# Mutating a nanobody against a bacterial antibiotic biosynthesis monooxygenase

An arginine on a helix, long and positively charged, distinguishes this site on a bacterial antibiotic biosynthesis monooxygenase. Near it lie a loop proline and several aromatic residues. All complexes here are models, and the binding outcomes drawn from them are predictions, not measurements.

Target: MIARTWRGATRARDAEEYLAYLHATGLPGYGATPGNRGVLALRRLEGDRAEFLLVTLWDSLEAIRRFAGDDVERAVFYPEDDRFLVAREERVSHYEVVFRGEGPGS

Starting nanobody: QVQLVESGGGLVQPGGSLRLSCVDSRSLVSTNILNWYRQAPGKERELVAALAPDGYTTYADSVKGRFTISRDNAKNTVYLQMRDLKPEDTAVYYCNLRDPYNPENSPWGQGTQVTVSS

Here is the predicted structure of the unmutated complex.
């Protein structure tokens, strides 16, 4: 299992609109890709910026290729991302998942 | 300007079967990730099935073993074969295509209504 991480930031005042944009674009795109195993969208307010960290779980690099294309380290952006992002990673990081704990069920 | 046209929905009894079709006039079914979504009244649209160009598939847990996604490249058509239908499968079903290099949501079509009632 591979974790794929992406970091970006908006102005703090744009944080909620950007999250709504993510829900309309990138977040469904992960779950709609065969071999995706989960998505965490994390946010932290830091002064006048909202920092975002997306952590996505994948079965393999082939699963990531379905999402991102042949250059698997390329970050995937949607047209309106330029309007929101004041900082962004153009290339993502991939990590081997060496342990994943499950919480108690509900 | 309709680019995706869903069809094949209808009214069925529990345990019944339907095959949904989605025709893409742009001939993109062989190169894109193909998806079926559904939306029940008052609920969020949810992914039901996905098919990658390499043939890999994913299904929602609630439909695994009952639904099968497929394609016919010659007809530019995506299918969803639904078996053992249950009342909770009642929804409007939509197809969608995703290109990893130009990942814009396609405009949603009208969808096709599936109603499962006893």
């Amino acid at each position: 299992m591979i974790a794929r991480t992406w970091r970006g930031a908006t102005r703090a005042r744009d944080a909620e609109e950007y999250l709504a944009y993510l829900h309309a674009t990138g977040l469904p795109g992960y779950g709609a890709t065969p071999g995706n195993r989960g998505v965490l969208a994390l946010r932290r307010l830091e002064g006048d910026r909202a920092e975002f960290l997306l952590v996505t779980l994948w079965d393999s690099l082939e699963a990531i290729r379905r999402f991102a294309g042949d250059d698997v380290e390329r970050a995937v952006f949607y047209p309106e991302d330029d309007r929101f992002l004041v900082a962004r990673e153009e290339r993502v990081s991939h990590y081997e998942v060496v342990f994943r704990g499950e919480g108690p069920g509900s | 300007q309709v680019q995706l046209v869903e069809s094949g929905g209808g009214l069925v009894q529990p345990g019944g079967s339907l095959r949904l079709s989605c025709v893409d006039s742009r001939s993109l079914v062989s190169t894109n990730i193909l998806n079926w979504y559904r939306q029940a009244p008052g609920k969020e649209r949810e992914l039901v099935a996905a098919l990658a160009p390499d043939g890999y598939t994913t299904y929602a847990d609630s439909v695994k073993g009952r639904f099968t996604i497929s394609r016919d490249n010659a007809k530019n058509t995506v299918y969803l074969q639904m078996r053992d239908l249950k009342p909770e499968d009642t929804a409007v079903y939509y197809c969608n295509l995703r290109d990893p290099y130009n990942p814009e949501n396609s405009p949603w079509g009208q969808g096709t209504q599936v109603t499962v009632s006893s």

Numbering runs sequentially along each chain, without an antibody scheme. Initially, the binder's CDR2 covers target Pro34 and Arg66, with binder Asp54 forming a salt bridge to the arginine. CDR3 reaches target Phe67, Tyr78 and Pro79. Each step mutates the best binder so far, called the parent, and is compared with it.

## Step 1

Arg98→His, Tyr101→Gly and Glu104→Pro, all in CDR3, are disfavored by the calculation. In the parent, Arg98 hydrogen-bonds to the backbone of target Phe67, Tyr101 to that of target Asp70, and Glu104 rests on target Pro79. The variant has no reliable pose, and no single mutation can be blamed.

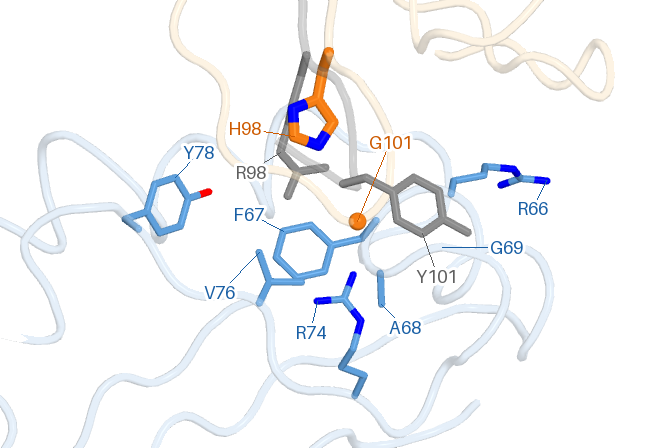
Tyr101→Gly and Arg98→His near target Phe67 and Gly69, with old side chains gray, new ones orange and target residues blue. In every panel, a dashed line is a polar contact in that particular model; a bond that most other predictions lack is treated as absent in the text.

## Step 2

Pro100→Asn in CDR3 gives a large predicted loss. The proline's backbone hydrogen-bonds to target Arg74, while the variant cannot be placed with confidence. Asparagine keeps the backbone carbonyl, so the loss may reflect the missing ring, which restrains the loop.

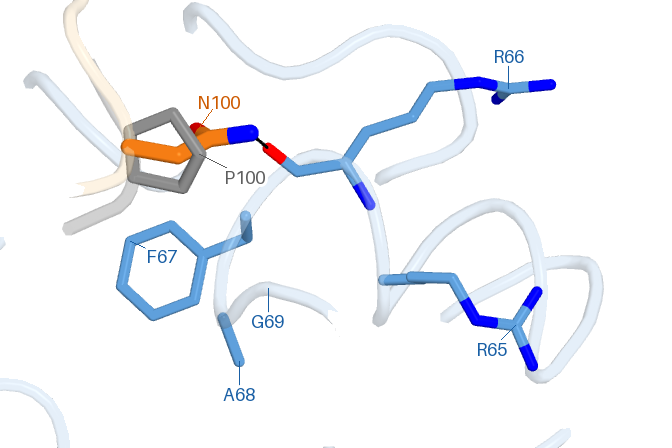
Pro100→Asn beside target Arg66 and Phe67.

## Step 3

Ile33→Phe in CDR1, with Arg98→Ile and Tyr101→Ile, is strongly disfavored. Ile33 lies against target Thr33, Pro34 and Arg66, where a ring may not fit. Neither new isoleucine can supply a side-chain hydrogen bond, and no dependable pose emerges.

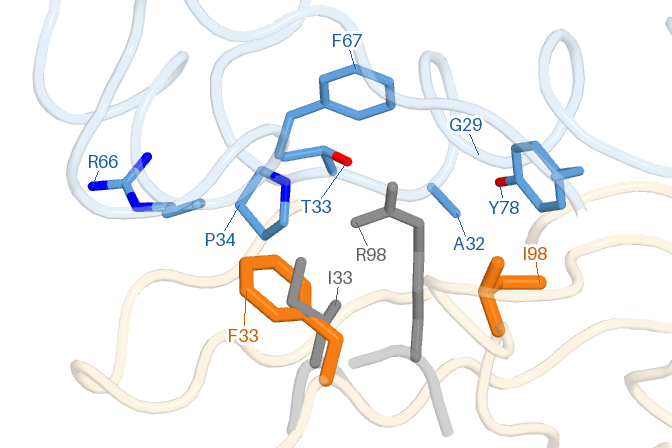
Ile33→Phe and Arg98→Ile, overlaid on the parent's pose, near target Pro34, Arg66 and Phe67.

## Step 4

Thr57→Phe in CDR2 and Tyr101→Gly yield a predicted gain and are carried forward. Position 57 only grazes target Pro34, before and after. Tyr101 covered target Gly69 and bonded to Asp70; the glycine instead makes backbone hydrogen bonds to target Phe67 and Arg74. Removing the side chain plausibly lets the backbones approach. Binder Asn35 also gains a bond to the backbone of target Ala32, and binder Asp54 and Pro100 settle against target Arg66, although some packing on target Thr33 and Pro34 is lost.

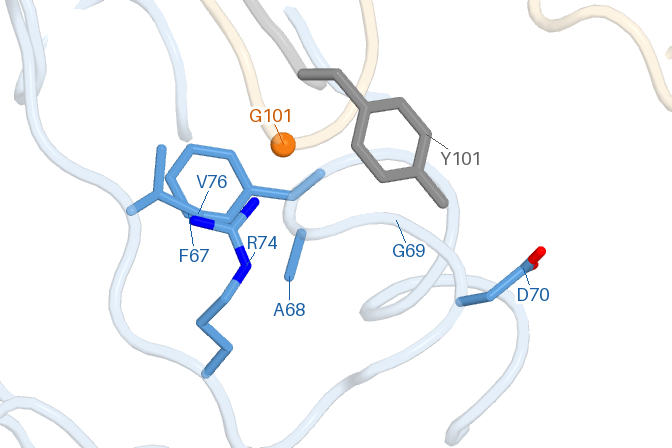
Tyr101→Gly beside target Phe67, Gly69 and Arg74.

## Step 5

Thr58→Phe in CDR2 produces a large predicted loss. Threonine only brushes target Pro34 and Gly35, yet its replacement leaves the pose uncertain. There may be too little room beside this loop for a ring.

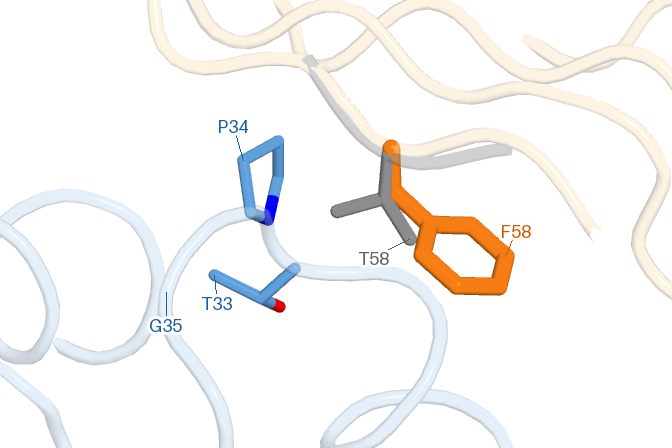
Thr58→Phe, overlaid on the parent's pose, by target Pro34 and Gly35.

## Step 6

Ile33→Met with Asn105→Val in CDR3 is disfavored. Position 33 trades contact with target Arg66 for Pro34, and valine cannot keep the hydrogen bond from Asn105 to target Tyr21. Binder Asn35 also releases target Ala32. The lost polar contacts may outweigh the new packing.

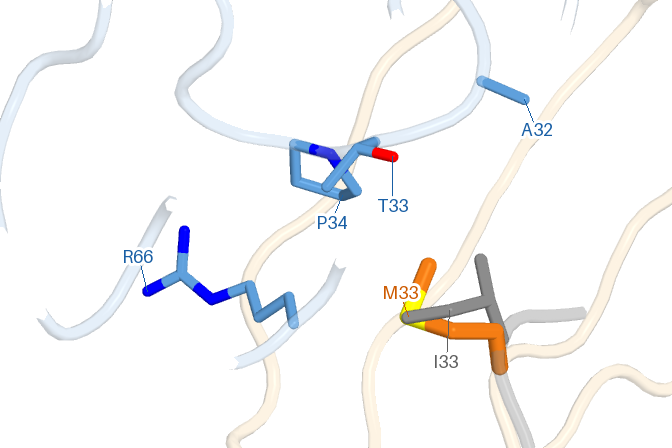
Ile33→Met near target Pro34 and Arg66.

## Step 7

Arg98→Met, Gly101→Val and Asn105→Val bring a large predicted loss. The parent's hydrogen bonds from these positions, to target Thr33, Phe67, Arg74 and Tyr21, all disappear. The binder shifts, losing contacts with target Ala32 and Arg66, while Met98 and Val101 merely skim the target. Greasy side chains seem poor substitutes for this polar network.

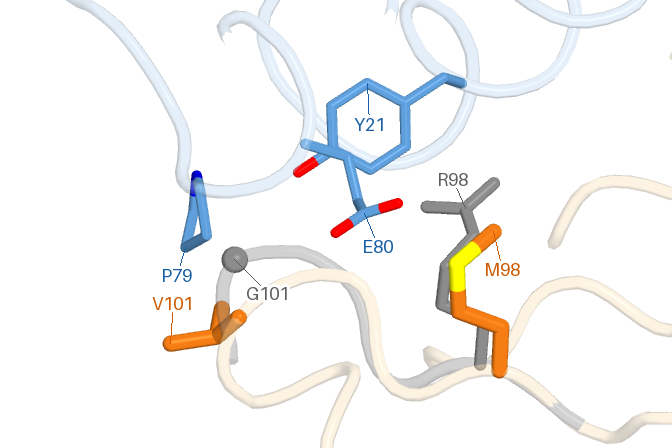
Arg98→Met and Gly101→Val near target Tyr21, Pro79 and Glu80, with the parent overlaid on the new pose.

## Step 8

Arg98→Lys is disfavored despite preserving the charge. Arginine bonds to target Thr33, whereas lysine, in a shifted pose, forms salt bridges with target Glu17 and Glu80 and approaches the like-charged Arg83. Binder Asn35 and Gly101 lose their bonds to target Ala32 and Arg74. Arginine's broad hydrogen-bonding head probably holds the binder in register as charge alone cannot.

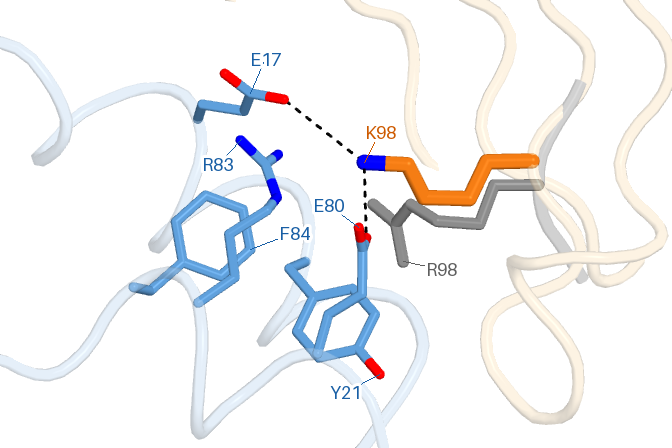
Arg98→Lys among target Glu17, Glu80 and Arg83, with the parent overlaid on the new pose.

## Step 9

Tyr56→Gln in CDR2 and Pro100→Gln amount to a predicted loss. Both positions still lie against target Arg66, and Gln100 adds a hydrogen bond to its backbone. The contacts do not explain the result, though losing proline's rigidity would agree with step 2.

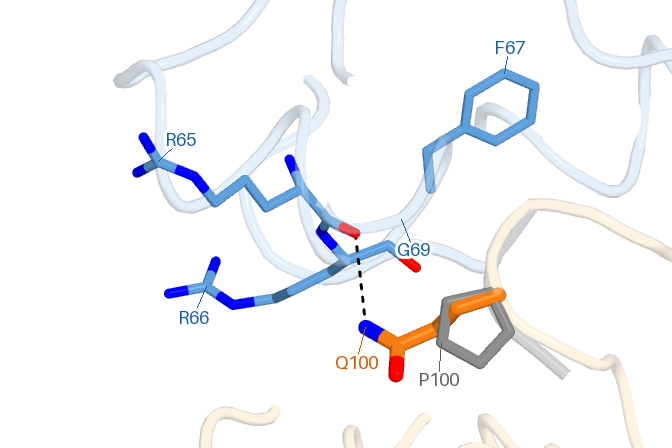
Pro100→Gln beside target Arg66.

## Step 10

Thr58→Phe with Glu104→Arg is strongly disfavored. The original residues only lightly touch the target, at Pro34 and Gly35 and at Tyr78 respectively, and the variant lacks a credible pose. Phe58 could suffice to explain this, given step 5, so little is learned about Arg104.

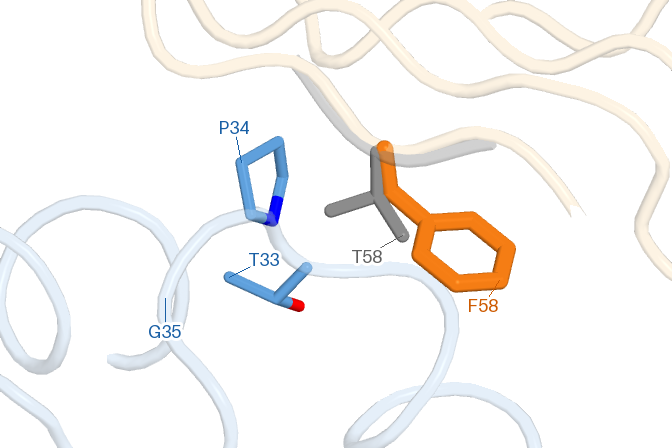
Thr58→Phe, overlaid on the parent's pose, near target Thr33, Pro34 and Gly35.

## Step 11

Ile33→Val is favored by the calculation and joins the parent. Isoleucine presses on target Arg66, while valine, one carbon smaller, lightly touches target Ala32, Pro34 and Arg66. Relief of crowding is a possible reason, consistent with the losses in variants carrying phenylalanine or methionine here.

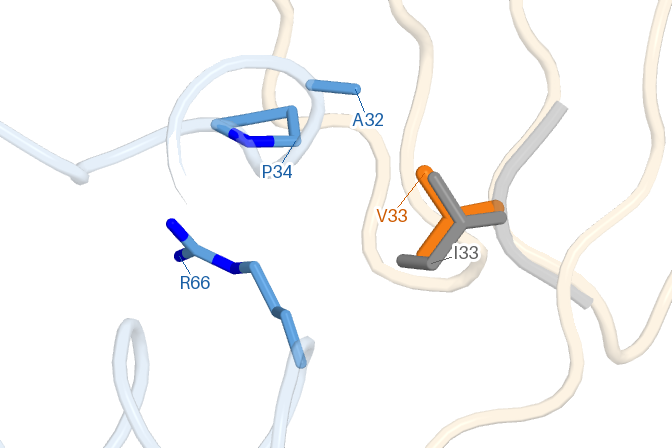
Ile33→Val among target Ala32, Pro34 and Arg66.

## Step 12

Tyr56→Trp, Thr58→Val and Arg98→Gln give a large predicted loss. In the parent, Tyr56 lies on target Arg66, Thr58 grazes target Pro34, and Arg98 bonds to target Thr33 and the Ala32 backbone. No reliable pose remains. Glutamine may be too short for those bonds, but its effect is not isolated.

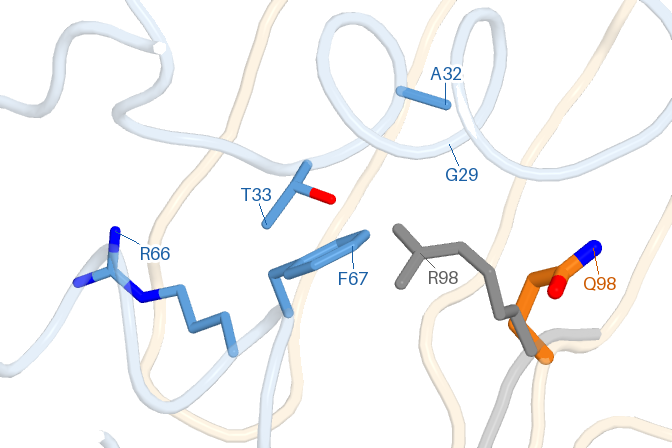
Arg98→Gln, overlaid on the parent's pose, near target Ala32 and Thr33.

## Step 13

Tyr56→Asp and Gly101→Met are strongly disfavored, leaving the placement unresolved. Aspartate might complement target Arg66 in charge, but it removes the ring resting there. Methionine may obstruct the backbone pairing of position 101 with target Phe67.

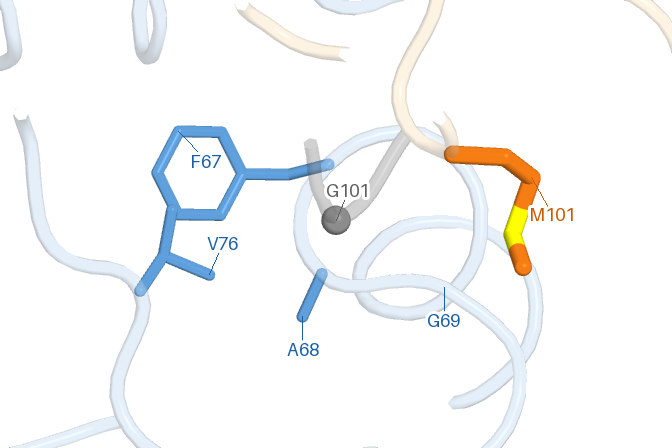
Gly101→Met, overlaid on the parent's pose, near target Phe67 and Val76.

## Step 14

Phe57→Leu with Arg98→Phe leads to a large predicted loss, without a trustworthy pose. Phe57 scarcely meets target Pro34, so the likelier cause is Phe98, whose ring cannot reproduce arginine's hydrogen bonds to target Ala32 and Thr33.

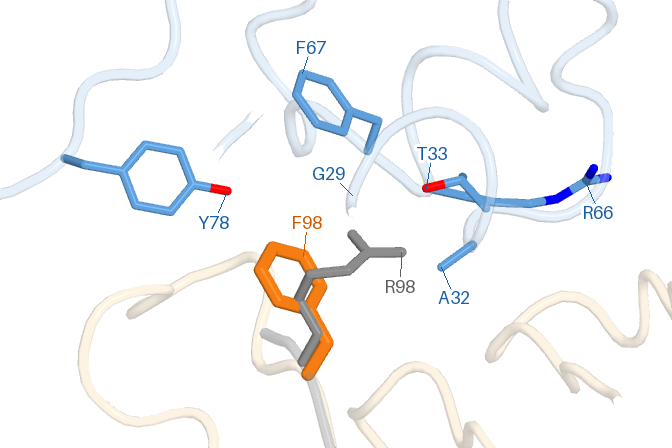
Arg98→Phe, overlaid on the parent's pose, near target Ala32, Thr33 and Phe67.

## Step 15

Asn105→Asp is strongly disfavored, and the binder cannot be positioned confidently. Asn105 has no persistent target contact in this parent, so contacts offer no explanation. Repulsion from the neighboring binder Glu104 or from target Glu80 is conceivable.

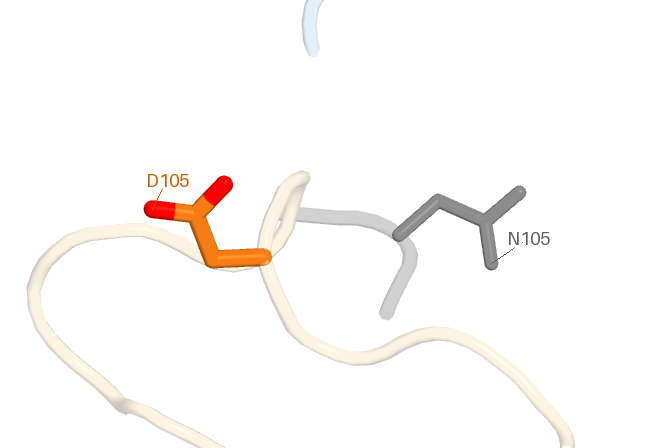
Asn105→Asp, overlaid on the parent's pose, with no target residue close enough to draw.

## Step 16

Thr58→Leu and Gly101→Leu cause a large predicted loss and an uncertain pose. Both add bulk, one where threonine brushes target Pro34, the other where glycine pairs with the backbone of target Phe67. Crowding at either would fit the earlier steps.

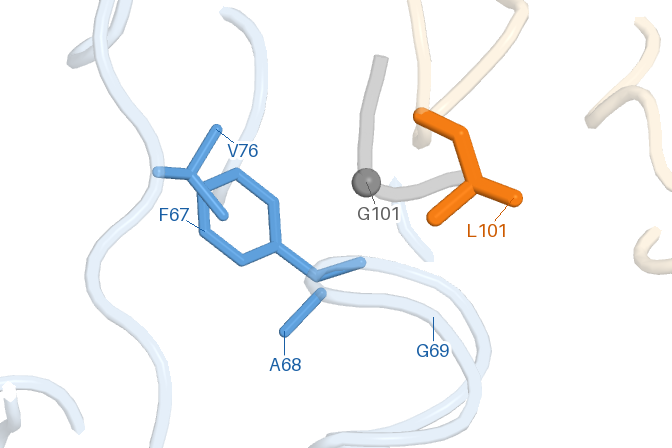
Gly101→Leu, overlaid on the parent's pose, by target Phe67 and Val76.

## Step 17

Tyr56→His, Glu104→Arg and Asn105→Asp deliver a predicted gain and are retained. Histidine keeps tyrosine's packing on target Arg66 and adds a hydrogen bond to it. Positions 104 and 105 previously made no lasting contact. Now Arg104 skims target Tyr78 and Pro79, while Asp105 bonds to target Tyr21 and nestles against it and Pro79, despite the like charge of target Glu80 nearby.

Asp105 alone was disfavored in step 15, so context matters. A positive neighbor may offset its charge, although His56 could also account for the gain.

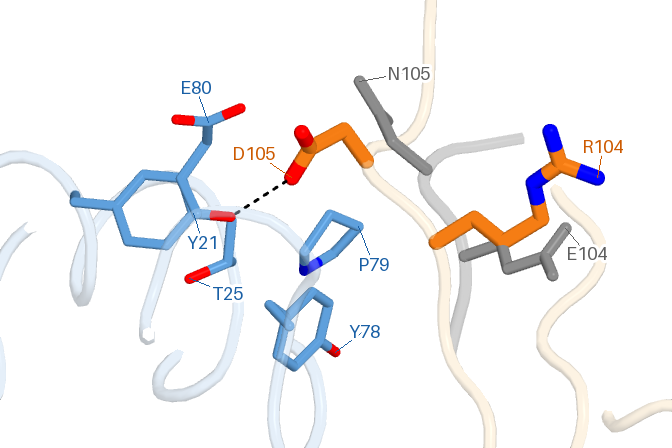
Asn105→Asp and Glu104→Arg near target Tyr21, Pro79 and Glu80.

## Step 18

Leu28→Ser in CDR1 with Arg104→Lys is favored, and the variant becomes the parent. Neither residue at position 28 engages the target steadily, and lysine keeps arginine's charge and light touch on target Tyr78 and Pro79. The contacts leave this gain unexplained.

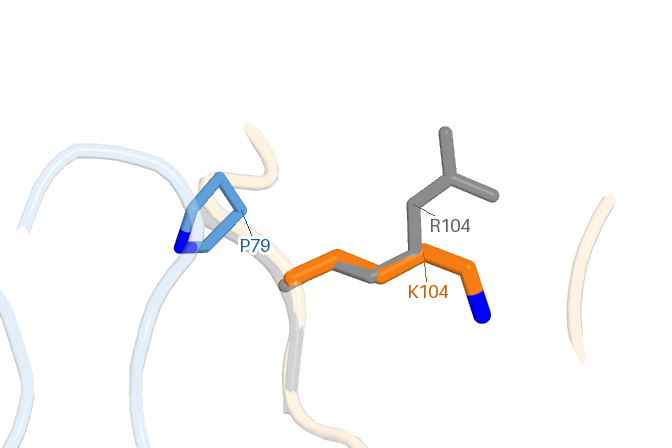
Arg104→Lys beside target Pro79.

## Step 19

Phe57→Thr is essentially neutral in the calculation, and the parent keeps phenylalanine. Both residues only graze target Pro34. This reversal suggests that Gly101 supplied the gain in step 4, although the background has since changed.

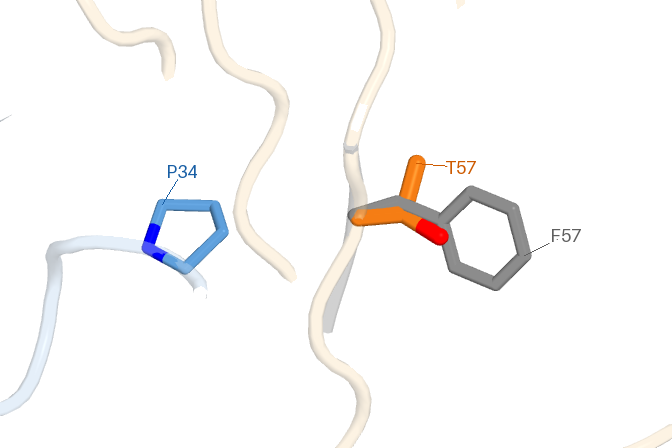
Phe57→Thr near target Pro34.

## The best design and what the target favors

The best design comes from step 18, with a confidently modeled interface and a large predicted gain over the start. It carries Leu28→Ser, Ile33→Val, Tyr56→His, Thr57→Phe, Tyr101→Gly, Glu104→Lys and Asn105→Asp.

Final nanobody: QVQLVESGGGLVQPGGSLRLSCVDSRSSVSTNVLNWYRQAPGKERELVAALAPDGHFTYADSVKGRFTISRDNAKNTVYLQMRDLKPEDTAVYYCNLRDPGNPKDSPWGQGTQVTVSS

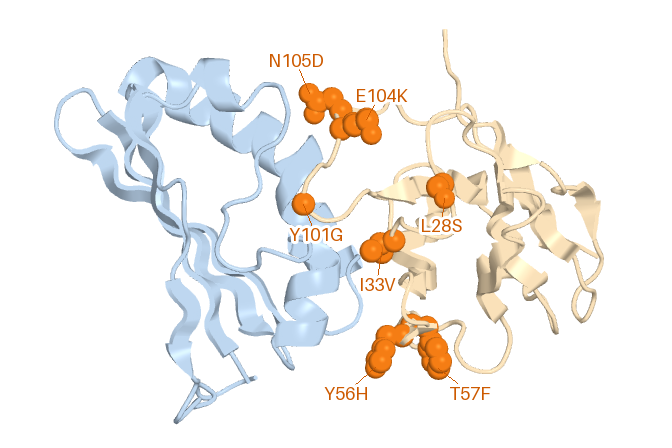
The final complex, with target pale blue, binder pale orange and side chains differing from the start as orange spheres.

The predictions favor a binder that surrounds target Arg66 with an acid (Asp54), a hydrogen-bonding ring (His56) and a rigid Pro100, while small Ala50 and Ala52 cover target Pro34. Binder Asn35 and framework Leu47 hold target Ala32. Position 98 calls for arginine, which finally bonds to target Thr33 and the Gly29 backbone. Glycine suits position 101, pairing with the backbone of target Phe67, and binder Pro103 rests on target Val76 and Tyr78. Asp105 reaches target Tyr21, but is favored only in designs that also carry His56 and a positive residue at 104.

Position 57 accepts either threonine or phenylalanine. The predictions argue against bulk at binder positions 33, 58 and 101, against replacing Pro100, and against exchanging Arg98, even for lysine.